Redesigning a minibinder against an anaerobic benzoate catabolism transcriptional regulator

A phenylalanine on a helix near the target's N terminus set the character of this site: an aromatic ring in the company of leucines and valines. The target was the anaerobic benzoate catabolism transcriptional regulator of Posidoniimonas corsicana, possibly just one domain of it, and the binder was a 66-residue pair of helices. All structures and binding effects here were computed, and none was measured in an experiment.

The target sequence: MMTTFDHQAFDARLGEQLRLARKKRGITKSGLAAGLQLPLTARQLEQIERGDASLSAVHLVQIVQRLDLPLALLLGRVLLDARLDESELAEAWQRLDGPARSRLRRLVCHVADGDAIESA

The starting binder: PSPRTRRLLREAAEAFARLSQAAQDTNRLIERVRSGRSTQAALQRSRRVADKRFYEYVGILQELLS

Predicted complex (target, then binder):
Amino acid sequence: MMTTFDHQAFDARLGEQLRLARKKRGITKSGLAAGLQLPLTARQLEQIERGDASLSAVHLVQIVQRLDLPLALLLGRVLLDARLDESELAEAWQRLDGPARSRLRRLVCHVADGDAIESA
Amino acid sequence: PSPRTRRLLREAAEAFARLSQAAQDTNRLIERVRSGRSTQAALQRSRRVADKRFYEYVGILQELLS
Repeated sequence: MMTTFDHQAFDARLGEQLRLARKKRGITKSGLAAGLQLPLTARQLEQIERGDASLSAVHLVQIVQRLDLPLALLLGRVLLDARLDESELAEAWQRLDGPARSRLRRLVCHVADGDAIESA
Repeated sequence: PSPRTRRLLREAAEAFARLSQAAQDTNRLIERVRSGRSTQAALQRSRRVADKRFYEYVGILQELLS
């Protein structure tokens, strides 16, 4: 039962997922930071990726646009990880192969195409 | 999908649209601050609005996953 949002855990998981996405695309921290309209230094980006600083929504939107990364997909990965906060739960998540993971995949893909829903 | 799922997906799309608009508003305000036609205080308020829209969007996604 979660009645309060855990910002610290959310920030840490978000930073990790952004780091993985940036590295997968071969973009350096300085290259990404320099491409943002709202000022961000490479050092600030490093702190965000480690979970040592919070990322504002405007910076996040600019980052995902430059990484060509659907925001809903990123958030789906972050929110699932936030629910697996014990070693046993993390191990169980890796072995999940069923409705919960399938529902998340459908949700992430569908919300990532949100403009299509609005136009229909 | 169920009626609940359809409703939450529509709400998610609307929240995403509001977040996108707030981010665009902030981007335009950045240019005005750079030209001296607005203030850092106004920019900070605009960023806080975008943050609010972001967590509204996250909340809807959390409900969809529940």

At the outset, binder Phe54 and Val58 lay against that ring, target Phe10, and against target Leu75. Binder Asp51 hydrogen-bonded to the backbone of target Ala57, while the first helix made polar contacts with target Gln37. A script chose the edits, always applying them to the best binder so far, which we will call the baseline.

1. We begin with R37E, in the loop between the binder's helices, where the arginine had no lasting contact with the target. Computed binding went up, and this mutant became the baseline. The glutamate made no lasting contact either, so the interface offered no direct explanation for the benefit of reversing the charge.

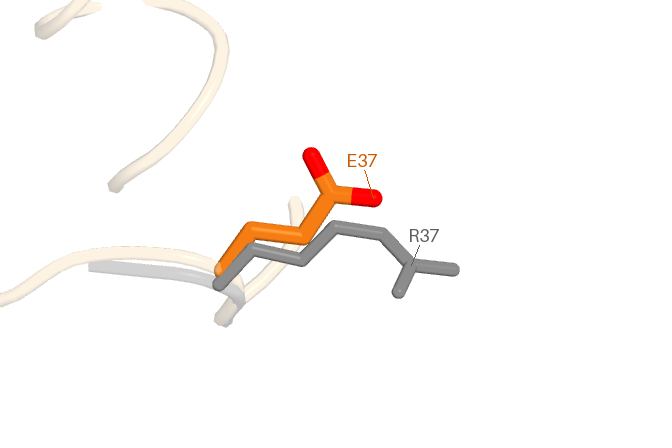
R37E, with the old side chain gray and the new one orange; target residues, blue in close-ups, were too distant to draw. Only one of the repeated predictions is pictured each time, with dashes for its possible hydrogen bonds; only those that persist from model to model count as bonds in the text.

2. A12F and L43F put a phenylalanine on each helix. Binder Ala12 had no regular partner, and Leu43 only grazed target Leu38. The mutant underperformed in silico and was dropped. Phe12 reached target Ala72 and Leu104, and Phe43 settled on Leu38, but binder Glu31 and Arg34 lost their hydrogen bonds to target Gln37, and binder Arg47 left Leu38. The new packing apparently cost more than it returned.

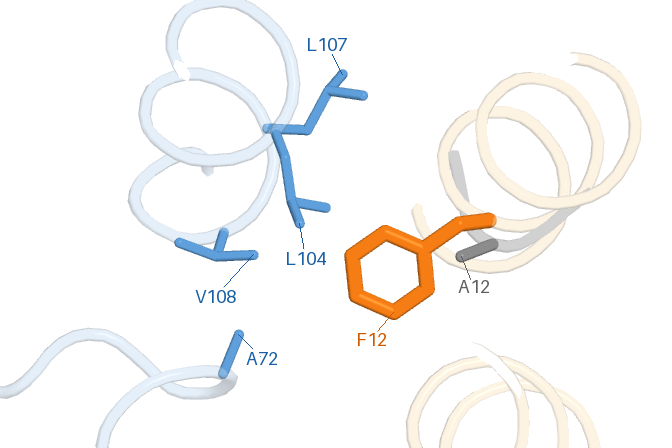
A12F beside target Ala72, Leu104, Leu107 and Val108.

3. On the first helix, L9M replaced a leucine resting on target Leu104, and T26V a threonine resting on target Val58. Together they were predicted to weaken binding greatly, and the baseline stayed. The mutant could not be placed reliably on the target, so there were no contacts to show which of these modest edits mattered.

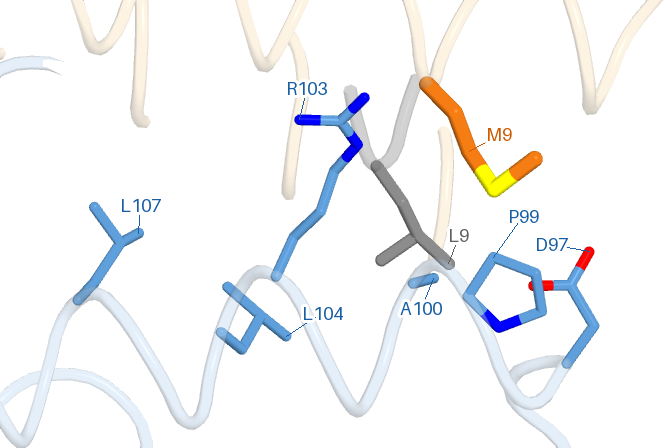
L9M with nearby target residues, including Ala100, Leu104 and Leu107.

4. Next came N27E and V58I. Binder Asn27 hydrogen-bonded to target Gln62, while binder Val58 sat among target Phe5, Phe10, Leu75 and Leu79. Computed binding went down sharply, and neither edit was kept. No trustworthy complex emerged. Isoleucine may have overfilled a snug hollow, or the longer, charged glutamate may have spoiled the hydrogen bond.

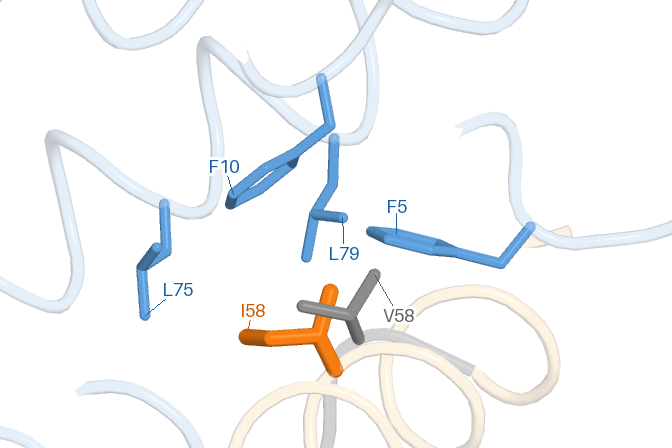
V58I among target Phe5, Phe10, Leu75 and Leu79.

5. R47S and D51I removed two charges from the second helix. Arg47 leaned on target Leu38, and Asp51 touched target Ser56 while bonding to the backbone of Ala57. The pair was computed to be highly unfavorable and was discarded, its binding mode unresolved. Aspartate suits the exposed backbone amides at the start of a helix, and an isoleucine side chain cannot accept their hydrogen bonds. That was a plausible cause, though never tested alone.

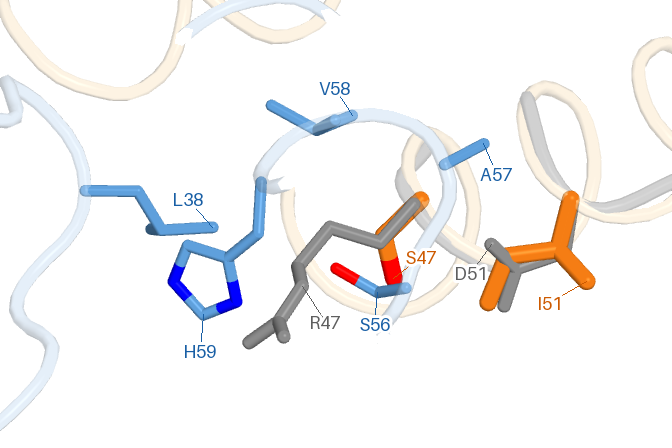
R47S and D51I facing target Leu38, Ser56, Ala57, Val58 and His59.

6. F16I and L19F moved an aromatic ring along the first helix. Phe16 had rested on target Leu107, and Leu19 had brushed target Ala57 and Leu71. These edits were predicted to diminish binding and were left behind. Phe19 engaged target Ala57 and Val61, but Ile16 found no stable partner, and binder Tyr57 lost target Leu71. The new ring seemingly did not make up for those losses.

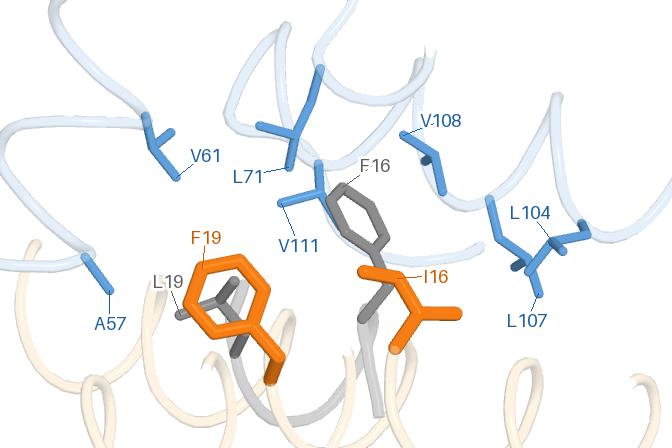
F16I and L19F with target residues including Ala57, Val61, Leu71 and Leu107.

7. R10G stripped the side chain from a first-helix position with no sustained target contact. Computed binding was essentially unchanged, and the baseline kept its arginine. Glycine likewise stayed clear of the target. Although it generally destabilizes helices, it appeared to be tolerated here.

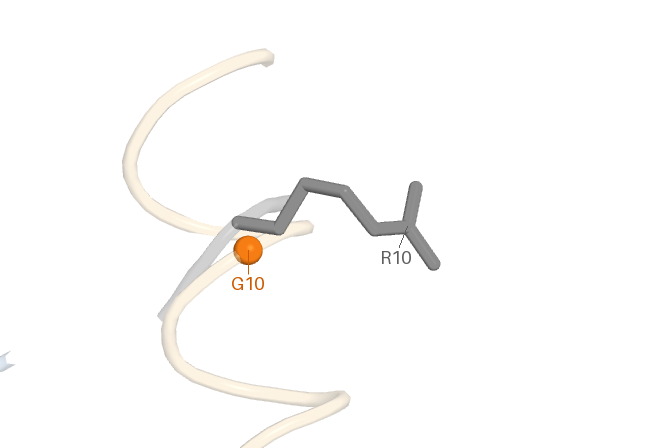
R10G, with no target residue near enough to draw.

8. Near the binder's C terminus, L65A shortened a leucine that lay against target Leu79 and Leu80. This single edit was predicted to weaken binding severely, so the leucine stayed. The mutant had no dependable placement. Alanine's methyl group probably could not reach those leucines, suggesting that Leu65 anchored this end of the helix.

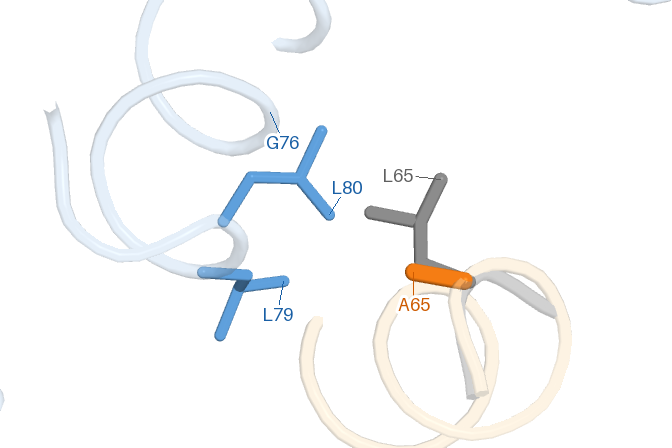
L65A opposite target Gly76, Leu79 and Leu80.

9. A50V enlarged a second-helix alanine that only skimmed target Ala57 and Val58. The mutant underperformed badly in silico and was set aside. Its position on the target was uncertain, but shape offered a possible reason: valine branches right beside the backbone, which suits helices poorly and can crowd a close approach.

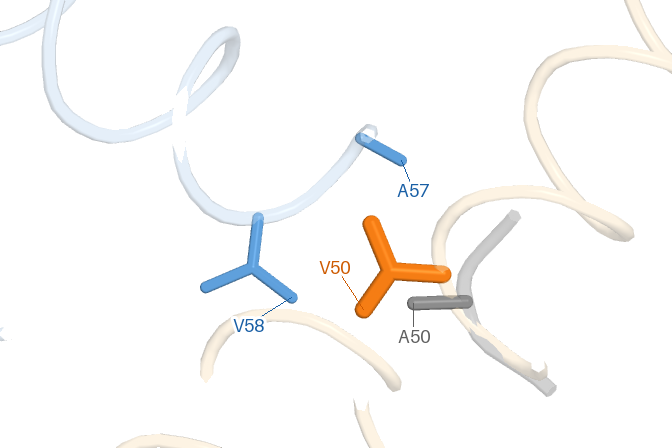
A50V next to target Ala57 and Val58.

10. R6L exchanged a charge for a hydrophobic side chain early in the first helix, where Arg6 had no persistent target contact. Computed binding went down, and the edit was not kept. Leucine gained no partner, so the contacts left this result unexplained.

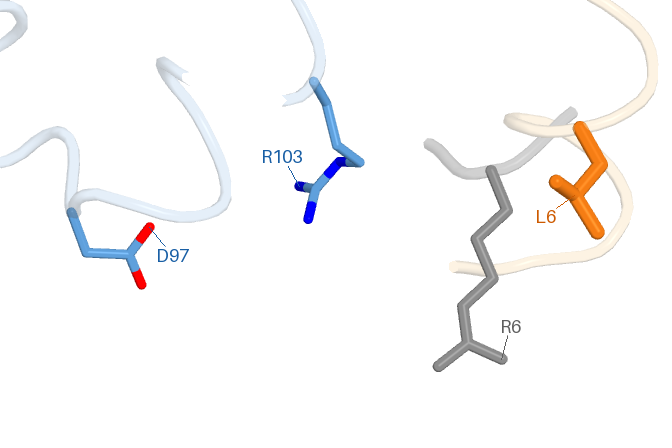
R6L near target Asp97 and Arg103.

11. T5Q and A50Q introduced a glutamine on each helix. Thr5 had no consistent target contact, while Ala50 lightly touched target Ala57 and Val58. The combination was computed to be strongly unfavorable, and the baseline held. No convincing complex was found. Burying a polar amide against those nonpolar residues could have been costly, although T5Q could not be excluded.

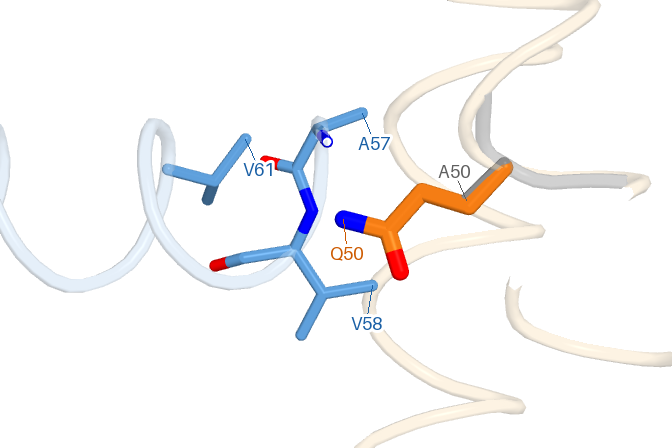
A50Q beside target Ala57, Val58 and Val61.

12. F16H and Y57L changed two binder aromatics: Phe16, which contacted target Leu107, and Tyr57, which contacted target Leu71 and Leu75. They were predicted to diminish binding greatly and were rejected. His16 lay against target Val111 instead, and Leu57 scarcely reached Leu75. Reduced hydrophobic coverage was a likely reason, with each edit's share unknown.

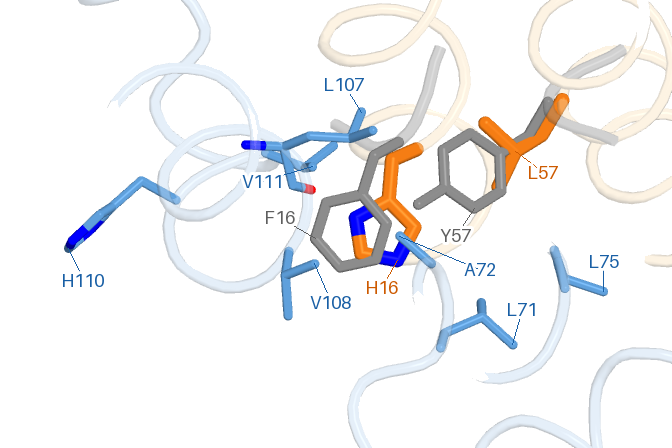
F16H and Y57L with target residues including Leu71, Leu75, Leu107 and Val111.

13. R47V and L61P both fell on the second helix, where Arg47 met target Leu38 and Leu61 met target Leu75. Computed binding went down steeply, and both edits were dropped. The bound arrangement could not be established. Proline was the natural suspect, since it lacks the backbone hydrogen a helix needs, but valine may have contributed.

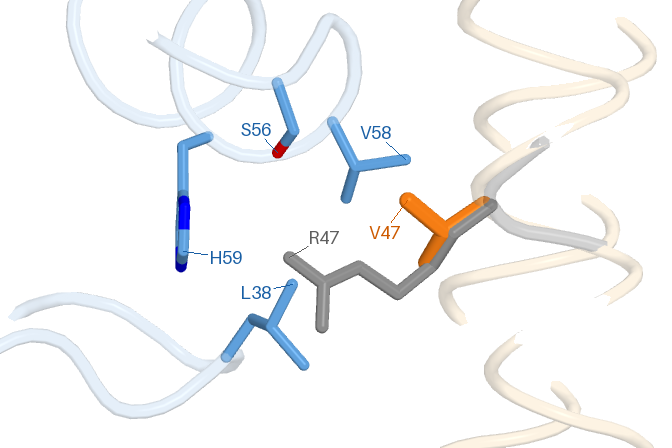
R47V near target Leu38, Ser56, Val58 and His59.

14. A50M returned to the alanine at the edge of target Ala57 and Val58. It was predicted to boost binding and joined R37E in the baseline. Methionine nestled against both residues and reached target Val61. Binder Arg47 also gained target Val58, although binder Asn27 lost its bond to target Gln62 and binder Tyr57 lost target Leu71. Unbranched unlike valine, and nonpolar unlike glutamine, methionine probably filled the space without crowding it.

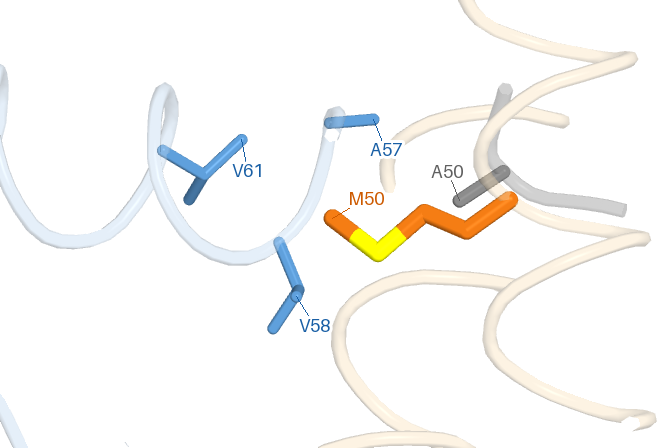
A50M with target Ala57, Val58 and Val61.

15. P1M changed the binder's first residue, which touched target Asp97, and M50V replaced the methionine lying across target Ala57, Val58 and Val61. This mutant underperformed in silico by a wide margin and was abandoned. It yielded no reliable contacts, but echoed mutant 9, where valine at position 50 had been enough for a large predicted loss. The effect of P1M remained unknown.

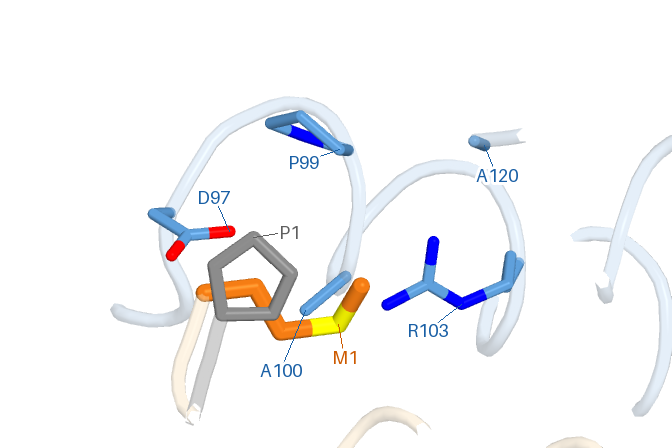
P1M with target residues including Asp97, Pro99 and Ala100.

16. M50Q and Q62A altered that same methionine and binder Gln62, which rested on target Phe5 and Leu79. The edits were computed to be very unfavorable, and the baseline stood. Again the binder's placement was doubtful. Glutamine is close to methionine in size, so polarity at position 50 was a possible cause, as was lost packing at position 62.

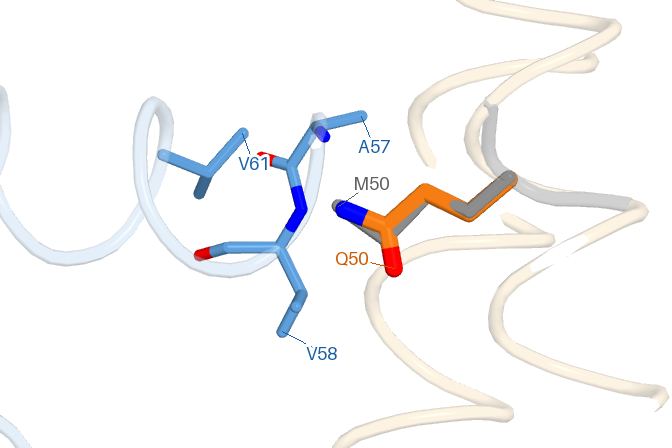
M50Q facing target Ala57, Val58 and Val61.

17. T26F put a large ring where a small first-helix threonine met target Val58. It was predicted to weaken binding drastically and was not carried forward. No credible bound structure resulted. With threonine already touching the target, there was probably too little room for phenylalanine.

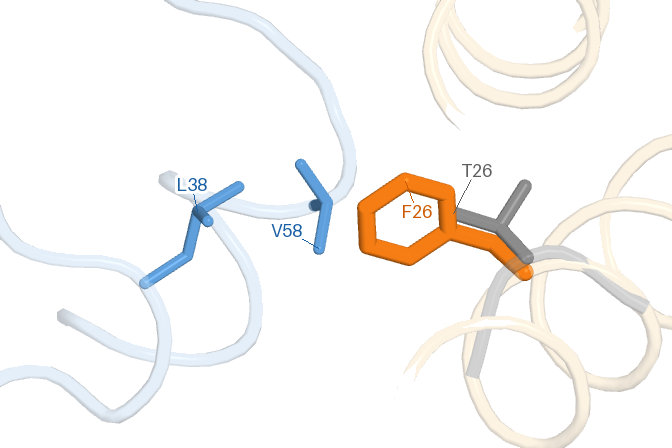
T26F beside target Leu38 and Val58.

18. L9Q and R47M changed polarity in opposite directions. Leu9 had contacted target Ala100 and Leu104, while Arg47 had lain on target Leu38 and Val58 and hydrogen-bonded to Ser56. The mutant outperformed the baseline in silico and replaced it. Gln9 bonded to the backbone of target Leu96 and touched Asp97, and Met47 kept the nonpolar contacts without the bond to Ser56. The whole binder shifted: its Phe16, Leu19 and Leu61 gained target Arg103, Leu107 and Trp93, respectively, while its Pro1, Met50 and Tyr57 lost target Asp97, Val61 and Leu75. The benefit may have come from this reseating, and neither edit could be credited alone.

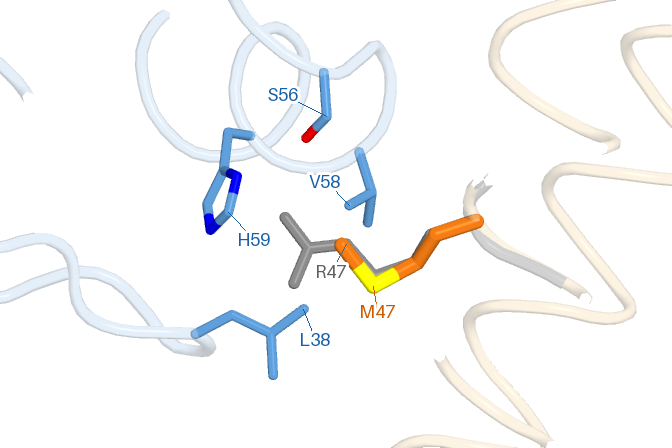
R47M alongside target Leu38, Ser56, Val58 and His59.

19. Q62A, by itself, trimmed the binder glutamine that now rested on target Phe5. Computed binding stayed about level, and the glutamine was retained. Alanine still reached Phe5, so the amide seemed dispensable. That pointed to M50Q as the likelier problem in mutant 16, although the baseline had since changed.

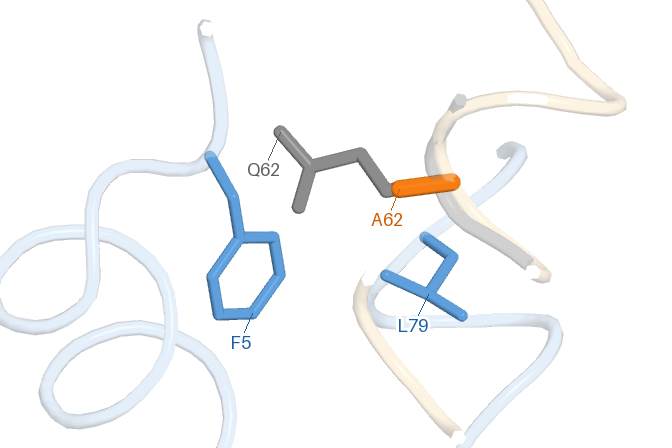
Q62A near target Phe5 and Leu79.

The best design overall was mutant 18, carrying L9Q, R37E, R47M and A50M, and it far outperformed the starting binder in silico.

Its sequence: PSPRTRRLQREAAEAFARLSQAAQDTNRLIERVRSGESTQAALQRSMRVMDKRFYEYVGILQELLS

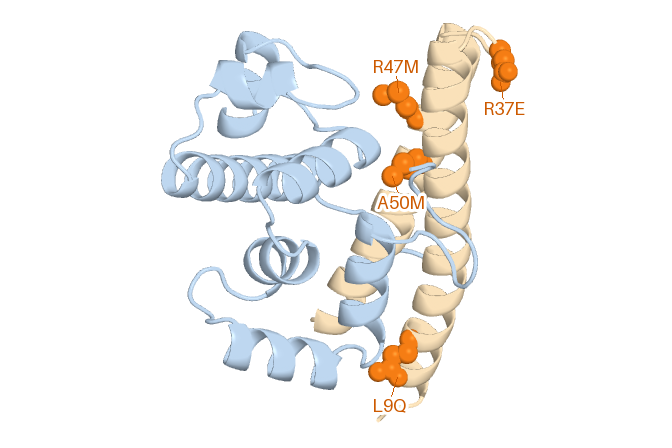
The whole final complex, with the target pale blue, the binder pale orange and the side chains changed by L9Q, R37E, R47M and A50M as orange spheres.

So what did this target want? The predictions favored a long hydrophobic face on the binder's second helix. Aromatic Phe54 and Tyr55 covered target Phe10, compact Val58 met target Phe5 and Leu79, and Leu61 and Leu65 extended the face to target Trp93, Leu80 and Leu96. Single edits gave the clearest support to a full-sized leucine at binder position 65 and a flexible, nonpolar methionine at 50. Paired edits suggested keeping Phe16 and Tyr57 and using methionine at 47.

Around that face, the favored design offered hydrogen bonds to the target's backbone, from binder Gln9 to Leu96, Arg34 to Gln37 and Asp51 to Ala57. Binder positions 10 and 62 tolerated trimming, and glutamate was preferred to arginine at 37 for no visible reason. The predictions argued against shrinking Leu65, a bulky ring at 26, leucine at 6 and valine at 50, and, less directly, against glutamine at 50, losing Asp51 or putting proline inside the second helix.